# Side-chain choices in a minibinder for single-stranded DNA-binding protein

The target is single-stranded DNA-binding protein, which coats and protects exposed DNA strands. Its site consists mostly of β-strands, with a few loop residues, and faces two helices of an 88-residue minibinder.

Target sequence: MFNKVILIGRLGQNAEAKTAQNNKEYVVLNIATQESWKNDKGEYETRTEWHRVFAWRNLSKFAKTLQKGQLITLEGTLRYREVEDEVEGTTFKHRIAEVHADSMKRLSKIEAADDPSDGAGDE

Starting binder: GEEDEELEREFRAWNAYSRLSRIIDLFAYAVRENGLDDEEQRRQFRRIARRLLKRAKRYLRRAPDEFYRRRYRRLIRALRRLLRRLNQ

Predicted complex (target, then binder):
């Protein structure tokens, strides 16, 4: 059996540090991924998907430093969690998809490729 | 930067709409499944419909563009249809 999610995307908000019922810290990230394609009229369409990502234990220490707009790559496990909403005393329950991160890295911002660039890092 | 702030605005708009849309879909399903035979249940459903309608109208006023305004208007129409059925 196998369950793996790989995402490369940007944070929509600063990382949110939270505390679970067992007093363990975790971090919530909201990651945008985008796909663009040309439609039948020759116009570009873009779709943004939002992914809720959780980082636990040692990974949360890194994750809580992440800020909105930053580009990251991560690997994790797809899981589902029950969420409740209450309206006038009635509870509505549904399941949402989540990604529990196993690893992640901060990436450099990718610049537009309009101009050739000889940019190189010094060592 | 401005791009980062725009991305945050996009997230907030999507989050607000998706949550409200999800609740309304679940509510519509609950109304369909319960058959409307119990007057106390109908009264409770009417309270929920009115609360959700008030929220959807507020979100429509705050919508960031025509894309979301169209979507909130669709939610409002759905709630009005449910409320009409609940009043019969």
């Amino acid at each position: 059996m196998f369950n793996k999610v790989i995402l490369i995307g940007r944070l929509g908000q600063n990382a949110e540090a939270k505390t679970a019922q067992n007093n363990k810290e975790y971090v919530v990230l909201n990651i945008a991924t985008q796909e663009s394609w040309k439609n039948d009229k020759g116009e570009y369409e873009t779709r943004t998907e939002w992914h809720r990502v959780f980082a636990w234990r040692n990974l949360s220490k890194f994750a809580k430093t992440l800020q909105k707009g930053q580009l990251i790559t991560l690997e994790g496990t797809l899981r589902y969690r029950e969420v409740e909403d209450e309206v006038e005393g009635t509870t509505f329950k549904h399941r949402i998809a989540e990604v529990h991160a196993d690893s992640m890295k901060r990436l450099s911002k990718i610049e537009a490729a309009d101009d050739p660039s000889d940019g190189a890092g010094d060592e | 930067g401005e791009e980062d702030e725009e991305l945050e605005r996009e997230f907030r708009a999507w989050n607000a709409y998706s949550r409200l849309s999800r609740i309304i879909d679940l509510f519509a399903y609950a109304v369909r499944e319960n058959g409307l035979d119990d007057e106390e249940q109908r009264r409770q459903f009417r309270r929920i419909a009115r609360r959700l309608l008030k929220r959807a109208k507020r979100y429509l006023r705050r919508a960031p563009d025509e894309f979301y305004r169209r979507r909130y208007r669709r939610l409002i129409r759905a709630l009005r249809r449910l409320l009409r059925r609940l009043n019969q």

Binder helix 1 runs from the region around target W50 and K68 to target D85, F92 and H94, while helix 2 meets target V87, E88 and T90. Every replacement is made in the binder, on the best design so far. All structures and binding effects here are computed estimates that experiments have yet to confirm.

## Design 1

Q: Binder E8 forms a salt bridge with target K68, and binder I48 rests against target V87, T90 and F92. What does E8H+I48Q do to complex formation?

A: Complex formation is predicted to be strongly disfavoured, so the starting design stays. The variant cannot be placed reliably. Losing a charge pair and making a hydrophobic contact polar may both contribute.

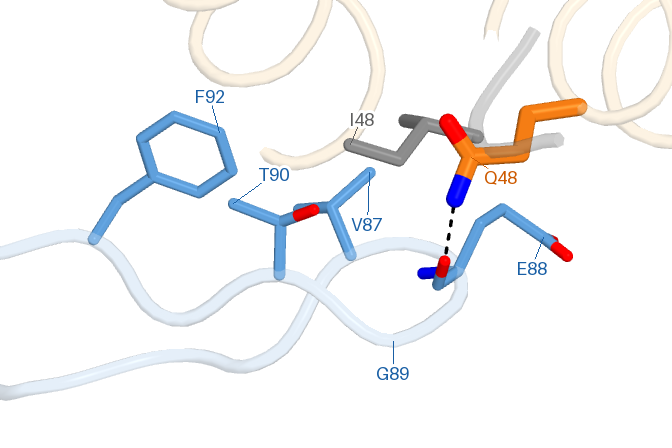
I48Q is shown with target V87, T90 and F92, with the old side chain gray, the new one orange and target residues blue. Dashes in these pictures mark polar contacts in a single prediction; the description keeps to bonds found in a majority of the models.

## Design 2

Q: Binder Q44, in helix 2, hydrogen-bonds to target T90 and the backbone of target E88. How does E8R+Q44N, which also changes a partner of target K68, affect recognition?

A: Predicted recognition suffers greatly, and neither replacement is kept. No dependable binding geometry emerges. Arginine may repel the lysine, and the shorter asparagine may fall short of glutamine's hydrogen bonds.

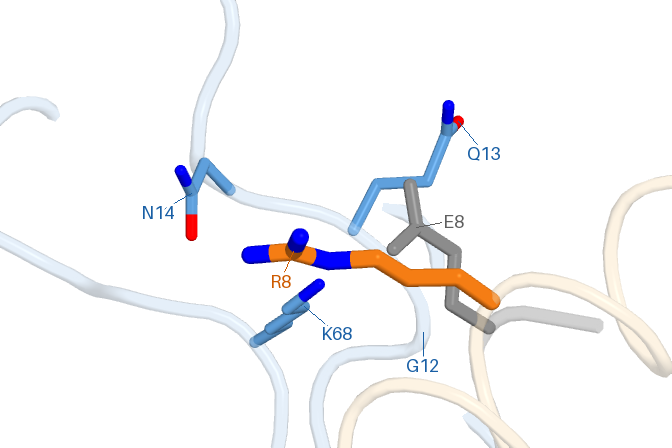
E8R is overlaid on the earlier pose, near target Q13 and K68.

## Design 3

Q: Binder F27 and I48 touch target F92 from different helices. How does F27W+I48Y alter the interaction?

A: The modelled interaction is greatly diminished, and the pair is dropped. The variant's position is uncertain, but two larger side chains could crowd this hydrophobic patch.

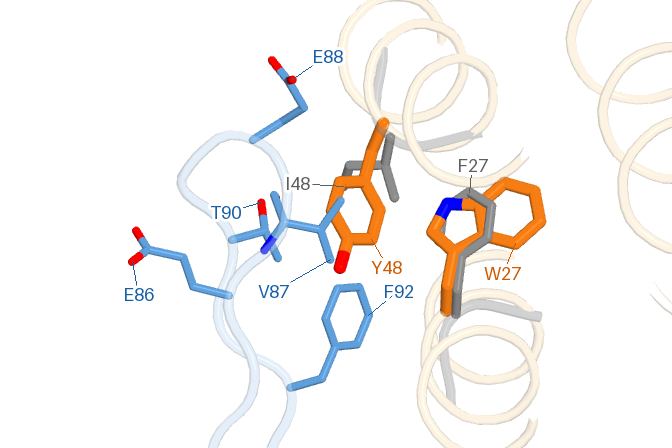
I48Y and F27W are overlaid on the earlier pose, beside target V87, T90 and F92.

## Design 4

Q: Binder R51, in helix 2, lies against target V87 and E88 and forms a salt bridge with the latter. Does R51A improve affinity?

A: Yes, predicted affinity improves, making this the best design so far. Alanine retains only a contact with target E88. An exposed salt bridge may not repay the cost of immobilising and partly desolvating arginine, and alanine suits a helix well.

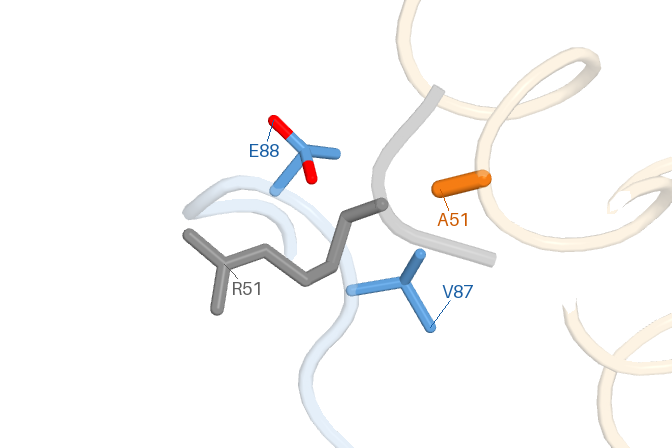
R51A is shown with target V87 and E88.

## Design 5

Q: Binder Q41, in helix 2, has no lasting target contact. Is the Q41R variant a weaker or stronger partner?

A: Apparently neither, by prediction, and it is not kept. Arginine also stays clear of the target, which probably explains the indifference.

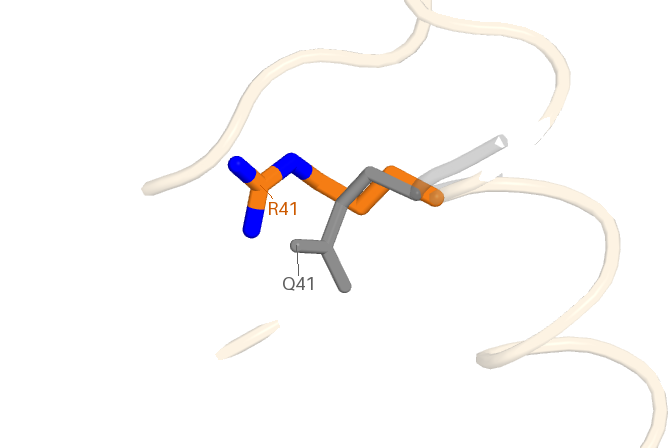
Q41R is shown with no target residue close enough to draw.

## Design 6

Q: In binder helix 1, E5 forms a salt bridge with target K68, and R12 grazes target Q13. What does E5D+R12I mean for complex formation?

A: Complex formation is predicted to be favoured, and both replacements join R51A. Aspartate keeps the salt bridge and isoleucine still only brushes target Q13, so the contacts do not explain the gain.

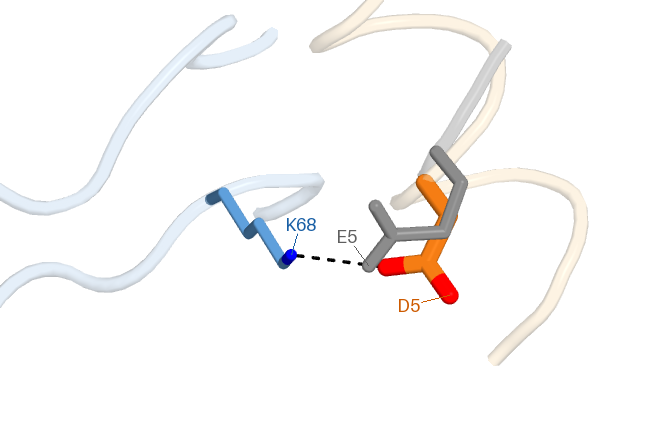
E5D is shown beside target K68.

## Design 7

Q: Binder D4 touches target K68 and G69, and binder W14 leans on target W50. How does D4L+W14Y affect recognition?

A: Recognition is predicted to suffer badly, and the pair is discarded. Leucine touches only target K68, while tyrosine still meets target W50. These modest changes neither explain so large a loss nor reveal which replacement causes it.

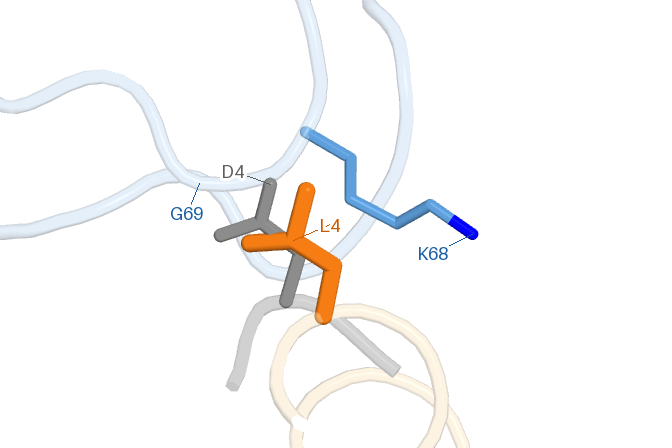
D4L is shown with target K68 and G69.

## Design 8

Q: Binder I23, in helix 1, sits against target D85. How does I23W alter the interaction?

A: The computed interaction is sharply diminished, so isoleucine stays. Tryptophan adds a hydrogen bond to target D85 and a contact with target V87. Accommodating its bulky ring may cost more than those contacts return.

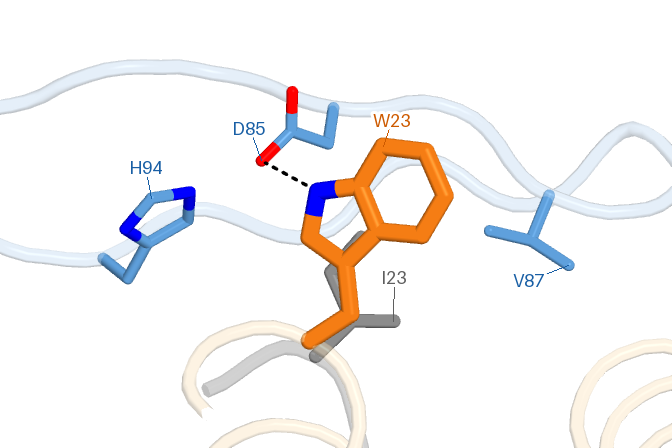
I23W is shown among target D85, V87 and H94.

## Design 9

Q: Binder F11 contacts target Q13, N30 and W50, and binder R22 hydrogen-bonds to target H94. Binder A16 and loop residue D65 have no regular target partner. Does F11G+A16R+R22T+D65F improve affinity?

A: No, predicted affinity drops steeply, and the set is rejected. Glycine hardly reaches target W50, threonine touches target H94 without the hydrogen bond, and the other two remain unengaged. Losing the phenyl ring to helix-weakening glycine is a plausible cause, though not isolated here.

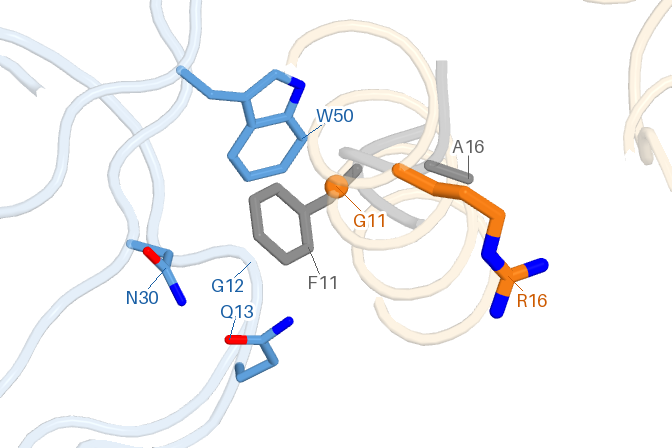
F11G and A16R are shown with target Q13, N30 and W50.

## Design 10

Q: Binder W14, in helix 1, rests on target W50. Is the W14L variant a weaker or stronger partner?

A: Much weaker, the prediction suggests, so tryptophan stays. Leucine still touches target W50, but binder D4 loses target G69 and binder I48 loses target V87. A broad aromatic face here may help seat the whole binder.

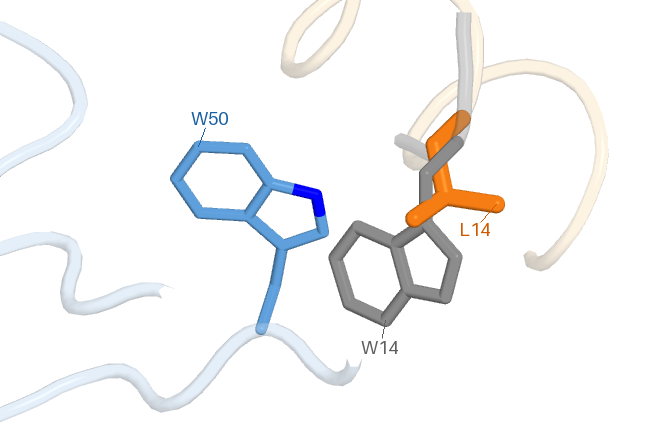
W14L is shown beside target W50.

## Design 11

Q: Binder D4 touches target K68 and G69, while binder R9, A30 and E33, also in helix 1, make no persistent contact. What does D4A+R9L+A30R+E33R do to complex formation?

A: Complex formation is predicted to be favoured, and all four are carried forward. Binder R30 now hydrogen-bonds to the backbone of target T91 and lies against target F92. Binder A4 touches only target K68, binder L9 and R33 stay unengaged, and binder R22 loses its hydrogen bond to target H94. The new reach at position 30 may drive the gain, but the replacements are not tested separately.

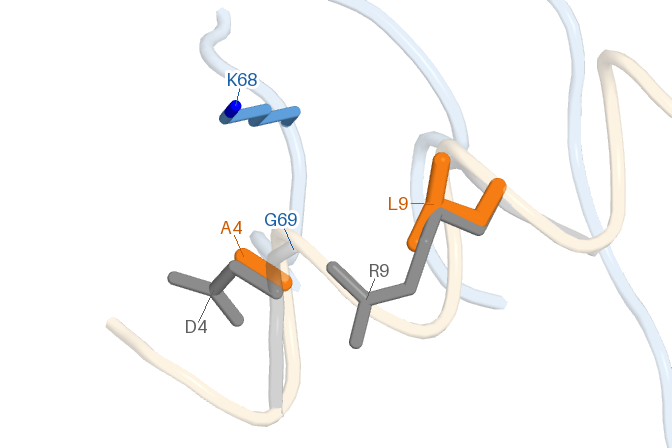
D4A and R9L are shown with target K68 and G69.

## Design 12

Q: Binder F27 and R30 both touch target F92, and the arginine also bonds to the backbone of target T91. How does F27K+R30M affect recognition?

A: Modelled recognition suffers severely, and neither is kept. Lysine still meets target F92, but methionine makes no lasting contact. Losing the aromatic pairing, the backbone hydrogen bond or both could be responsible.

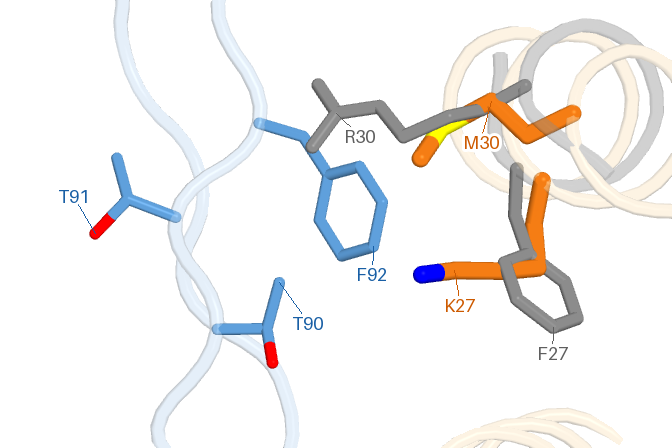
R30M and F27K are shown with target T90, T91 and F92.

## Design 13

Q: Binder F11 meets target Q13, N30 and W50; binder L26 meets target F92 and H94; binder I48 meets target V87, T90 and F92; binder R32 is unengaged. How does F11L+L26I+R32Y+I48V alter the interaction?

A: The predicted interaction is diminished, and the set is dropped. Leucine adds target G12, isoleucine keeps both partners, tyrosine stays unengaged and valine loses target T90. Binder R19 and I23 gain packing, but binder E10 loses its hydrogen bond to target T48. No single cause can be picked out.

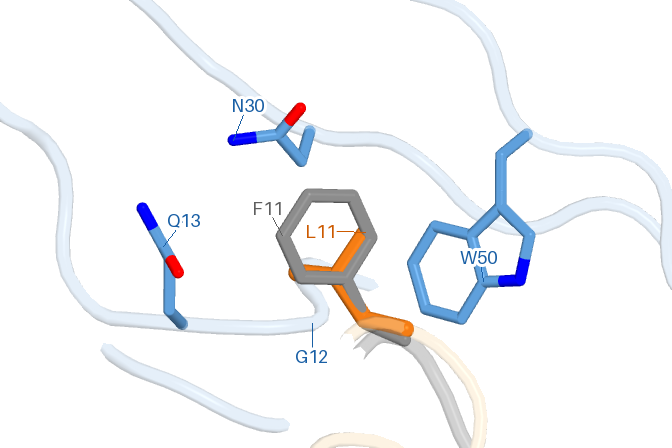
F11L is shown with target G12, Q13, N30 and W50.

## Design 14

Q: Does F11L alone, replacing the ring against target Q13, N30 and W50, improve affinity?

A: No, computed affinity drops, so phenylalanine stays. Leucine keeps those neighbours and adds target G12, but a flat ring probably fits beside target W50 better. This replacement could account for the previous design's loss.

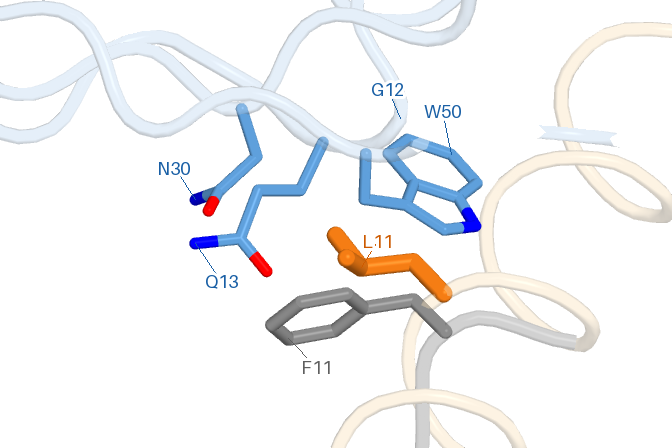
The lone F11L replacement is shown among target G12, Q13, N30 and W50.

## Design 15

Q: Binder W14 lies against target W50. Is the variant with only W14Y a weaker or stronger partner?

A: Apparently neither, as modelled, and tryptophan is retained. Tyrosine keeps the contact, and binder R22 regains its hydrogen bond to target H94. Given leucine's poor showing, an aromatic ring seems to be what matters. Suspicion in design 7 therefore shifts to D4L, although the surrounding sequence differs.

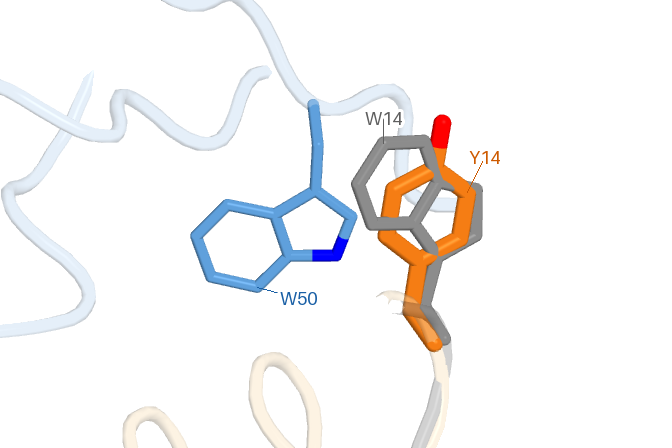
W14Y is shown beside target W50.

## Design 16

Q: Binder Q41 still has no regular target partner. What does Q41R do to complex formation in the best design so far?

A: It is predicted to leave complex formation essentially unaffected, and glutamine stays. Arginine again finds no partner, suggesting that this position lies outside the interface.

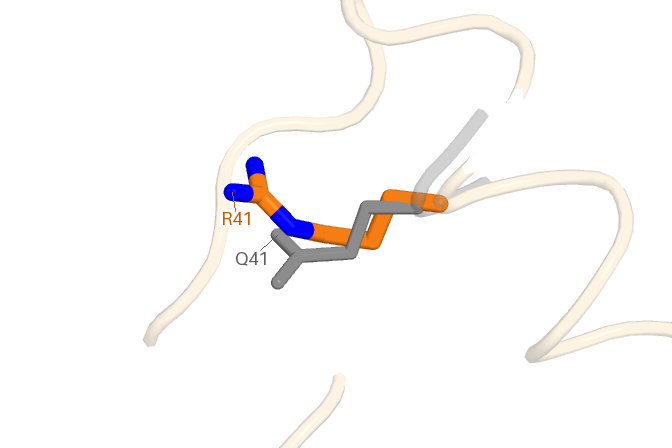
Q41R appears alone, with no target residue near enough to draw.

## Design 17

Q: Binder L7, early in helix 1, nestles among target R10, G12, A32 and W50. How does L7H affect recognition?

A: Recognition is expected to suffer greatly, so leucine stays. Histidine only skims target G12 and W50, and binder E8 loses its packing against target K68, although binder I23 gains target F92. A polar, rigid ring probably fits this niche poorly.

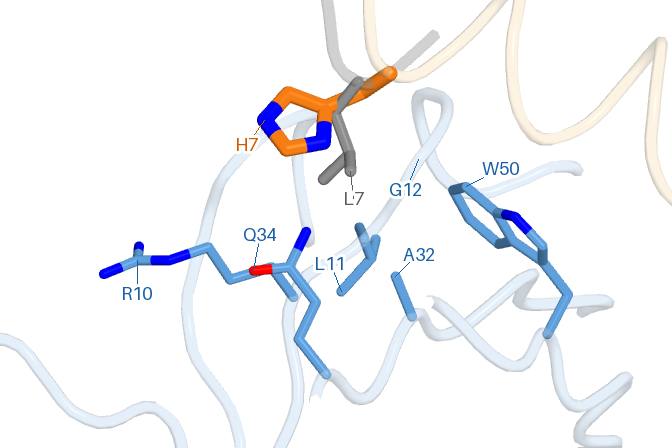
L7H is shown with target R10, G12, A32 and W50.

## Design 18

Q: Binder D5 pairs with target K68, binder L7 and E10 touch target W50, and binder E10 and R30 hydrogen-bond to target T48 and T91, respectively. How does D5I+L7Y+E10F+R30E alter the interaction?

A: The modelled interaction is greatly diminished, and all four are discarded. The binder shifts, tyrosine merely grazes target N30, and the other three lose steady contact. Removing several anchors together probably unseats helix 1.

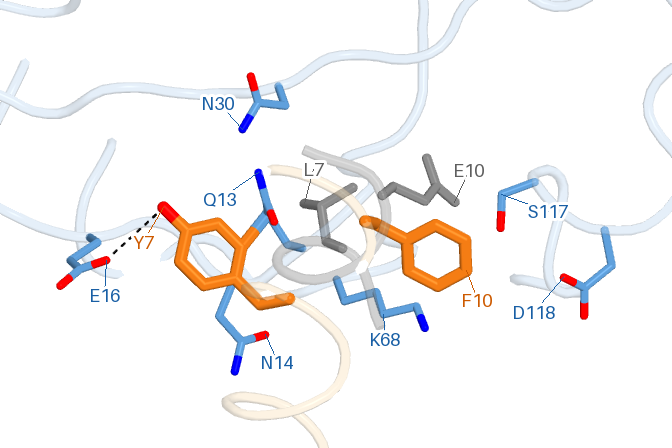
L7Y and E10F are shown with the two binders superimposed, near target Q13, N30 and K68.

## Design 19

Q: Binder A4 and E8 touch target K68, binder L7 sits by target W50, and binder Q44 bonds to target E88 and T90. Does A4F+L7V+E8K+Q44H improve affinity?

A: No, predicted affinity falls sharply, and none is kept. Binder positions 4, 7 and 8 disengage, while histidine bonds only to target T90. Valine may be too short and lysine may repel target K68, but their effects cannot be separated.

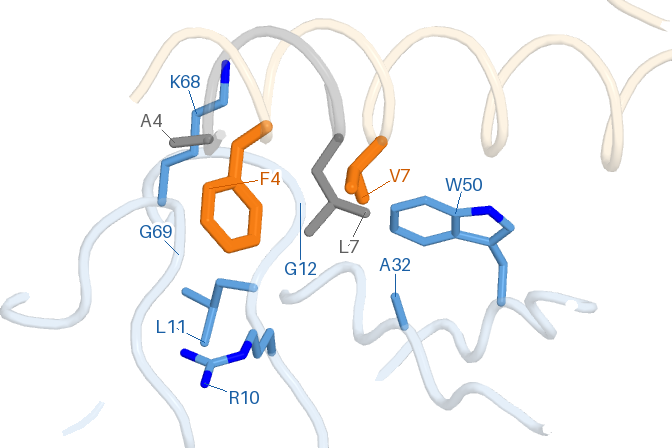
L7V and A4F are shown with target R10, A32, W50 and K68.

## The resulting binder

Design 11 is the best overall and is predicted to bind far better than the start. It carries D4A+E5D+R9L+R12I+A30R+E33R+R51A.

Final sequence: GEEADELELEFIAWNAYSRLSRIIDLFAYRVRRNGLDDEEQRRQFRRIARALLKRAKRYLRRAPDEFYRRRYRRLIRALRRLLRRLNQ

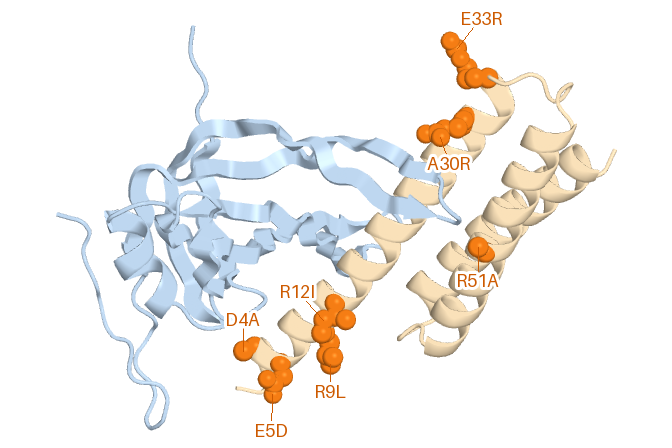
The whole final complex shows the target in pale blue, the binder in pale orange and the changed side chains as orange spheres.

## What this target wants

Around target W50, the predictions favour leucine at binder position 7, phenylalanine at 11 and an aromatic ring, tryptophan or tyrosine, at 14. Single replacements support each preference.

Combined replacements give less direct evidence elsewhere. They suggest keeping acidic binder residues at 5 and 8 for target K68, and binder E10 for target T48. Around target V87 and F92, the favoured design uses hydrophobic binder L26, F27 and I48, flanked by binder R30 and Q44, which hydrogen-bond to the target backbone. Alanine is preferred to arginine at binder position 51.

The predictions argue against histidine at binder position 7, leucine at 11 or 14, tryptophan at 23 and, more tentatively, positive charge facing target K68. Fit appears to matter more than simply adding contacts.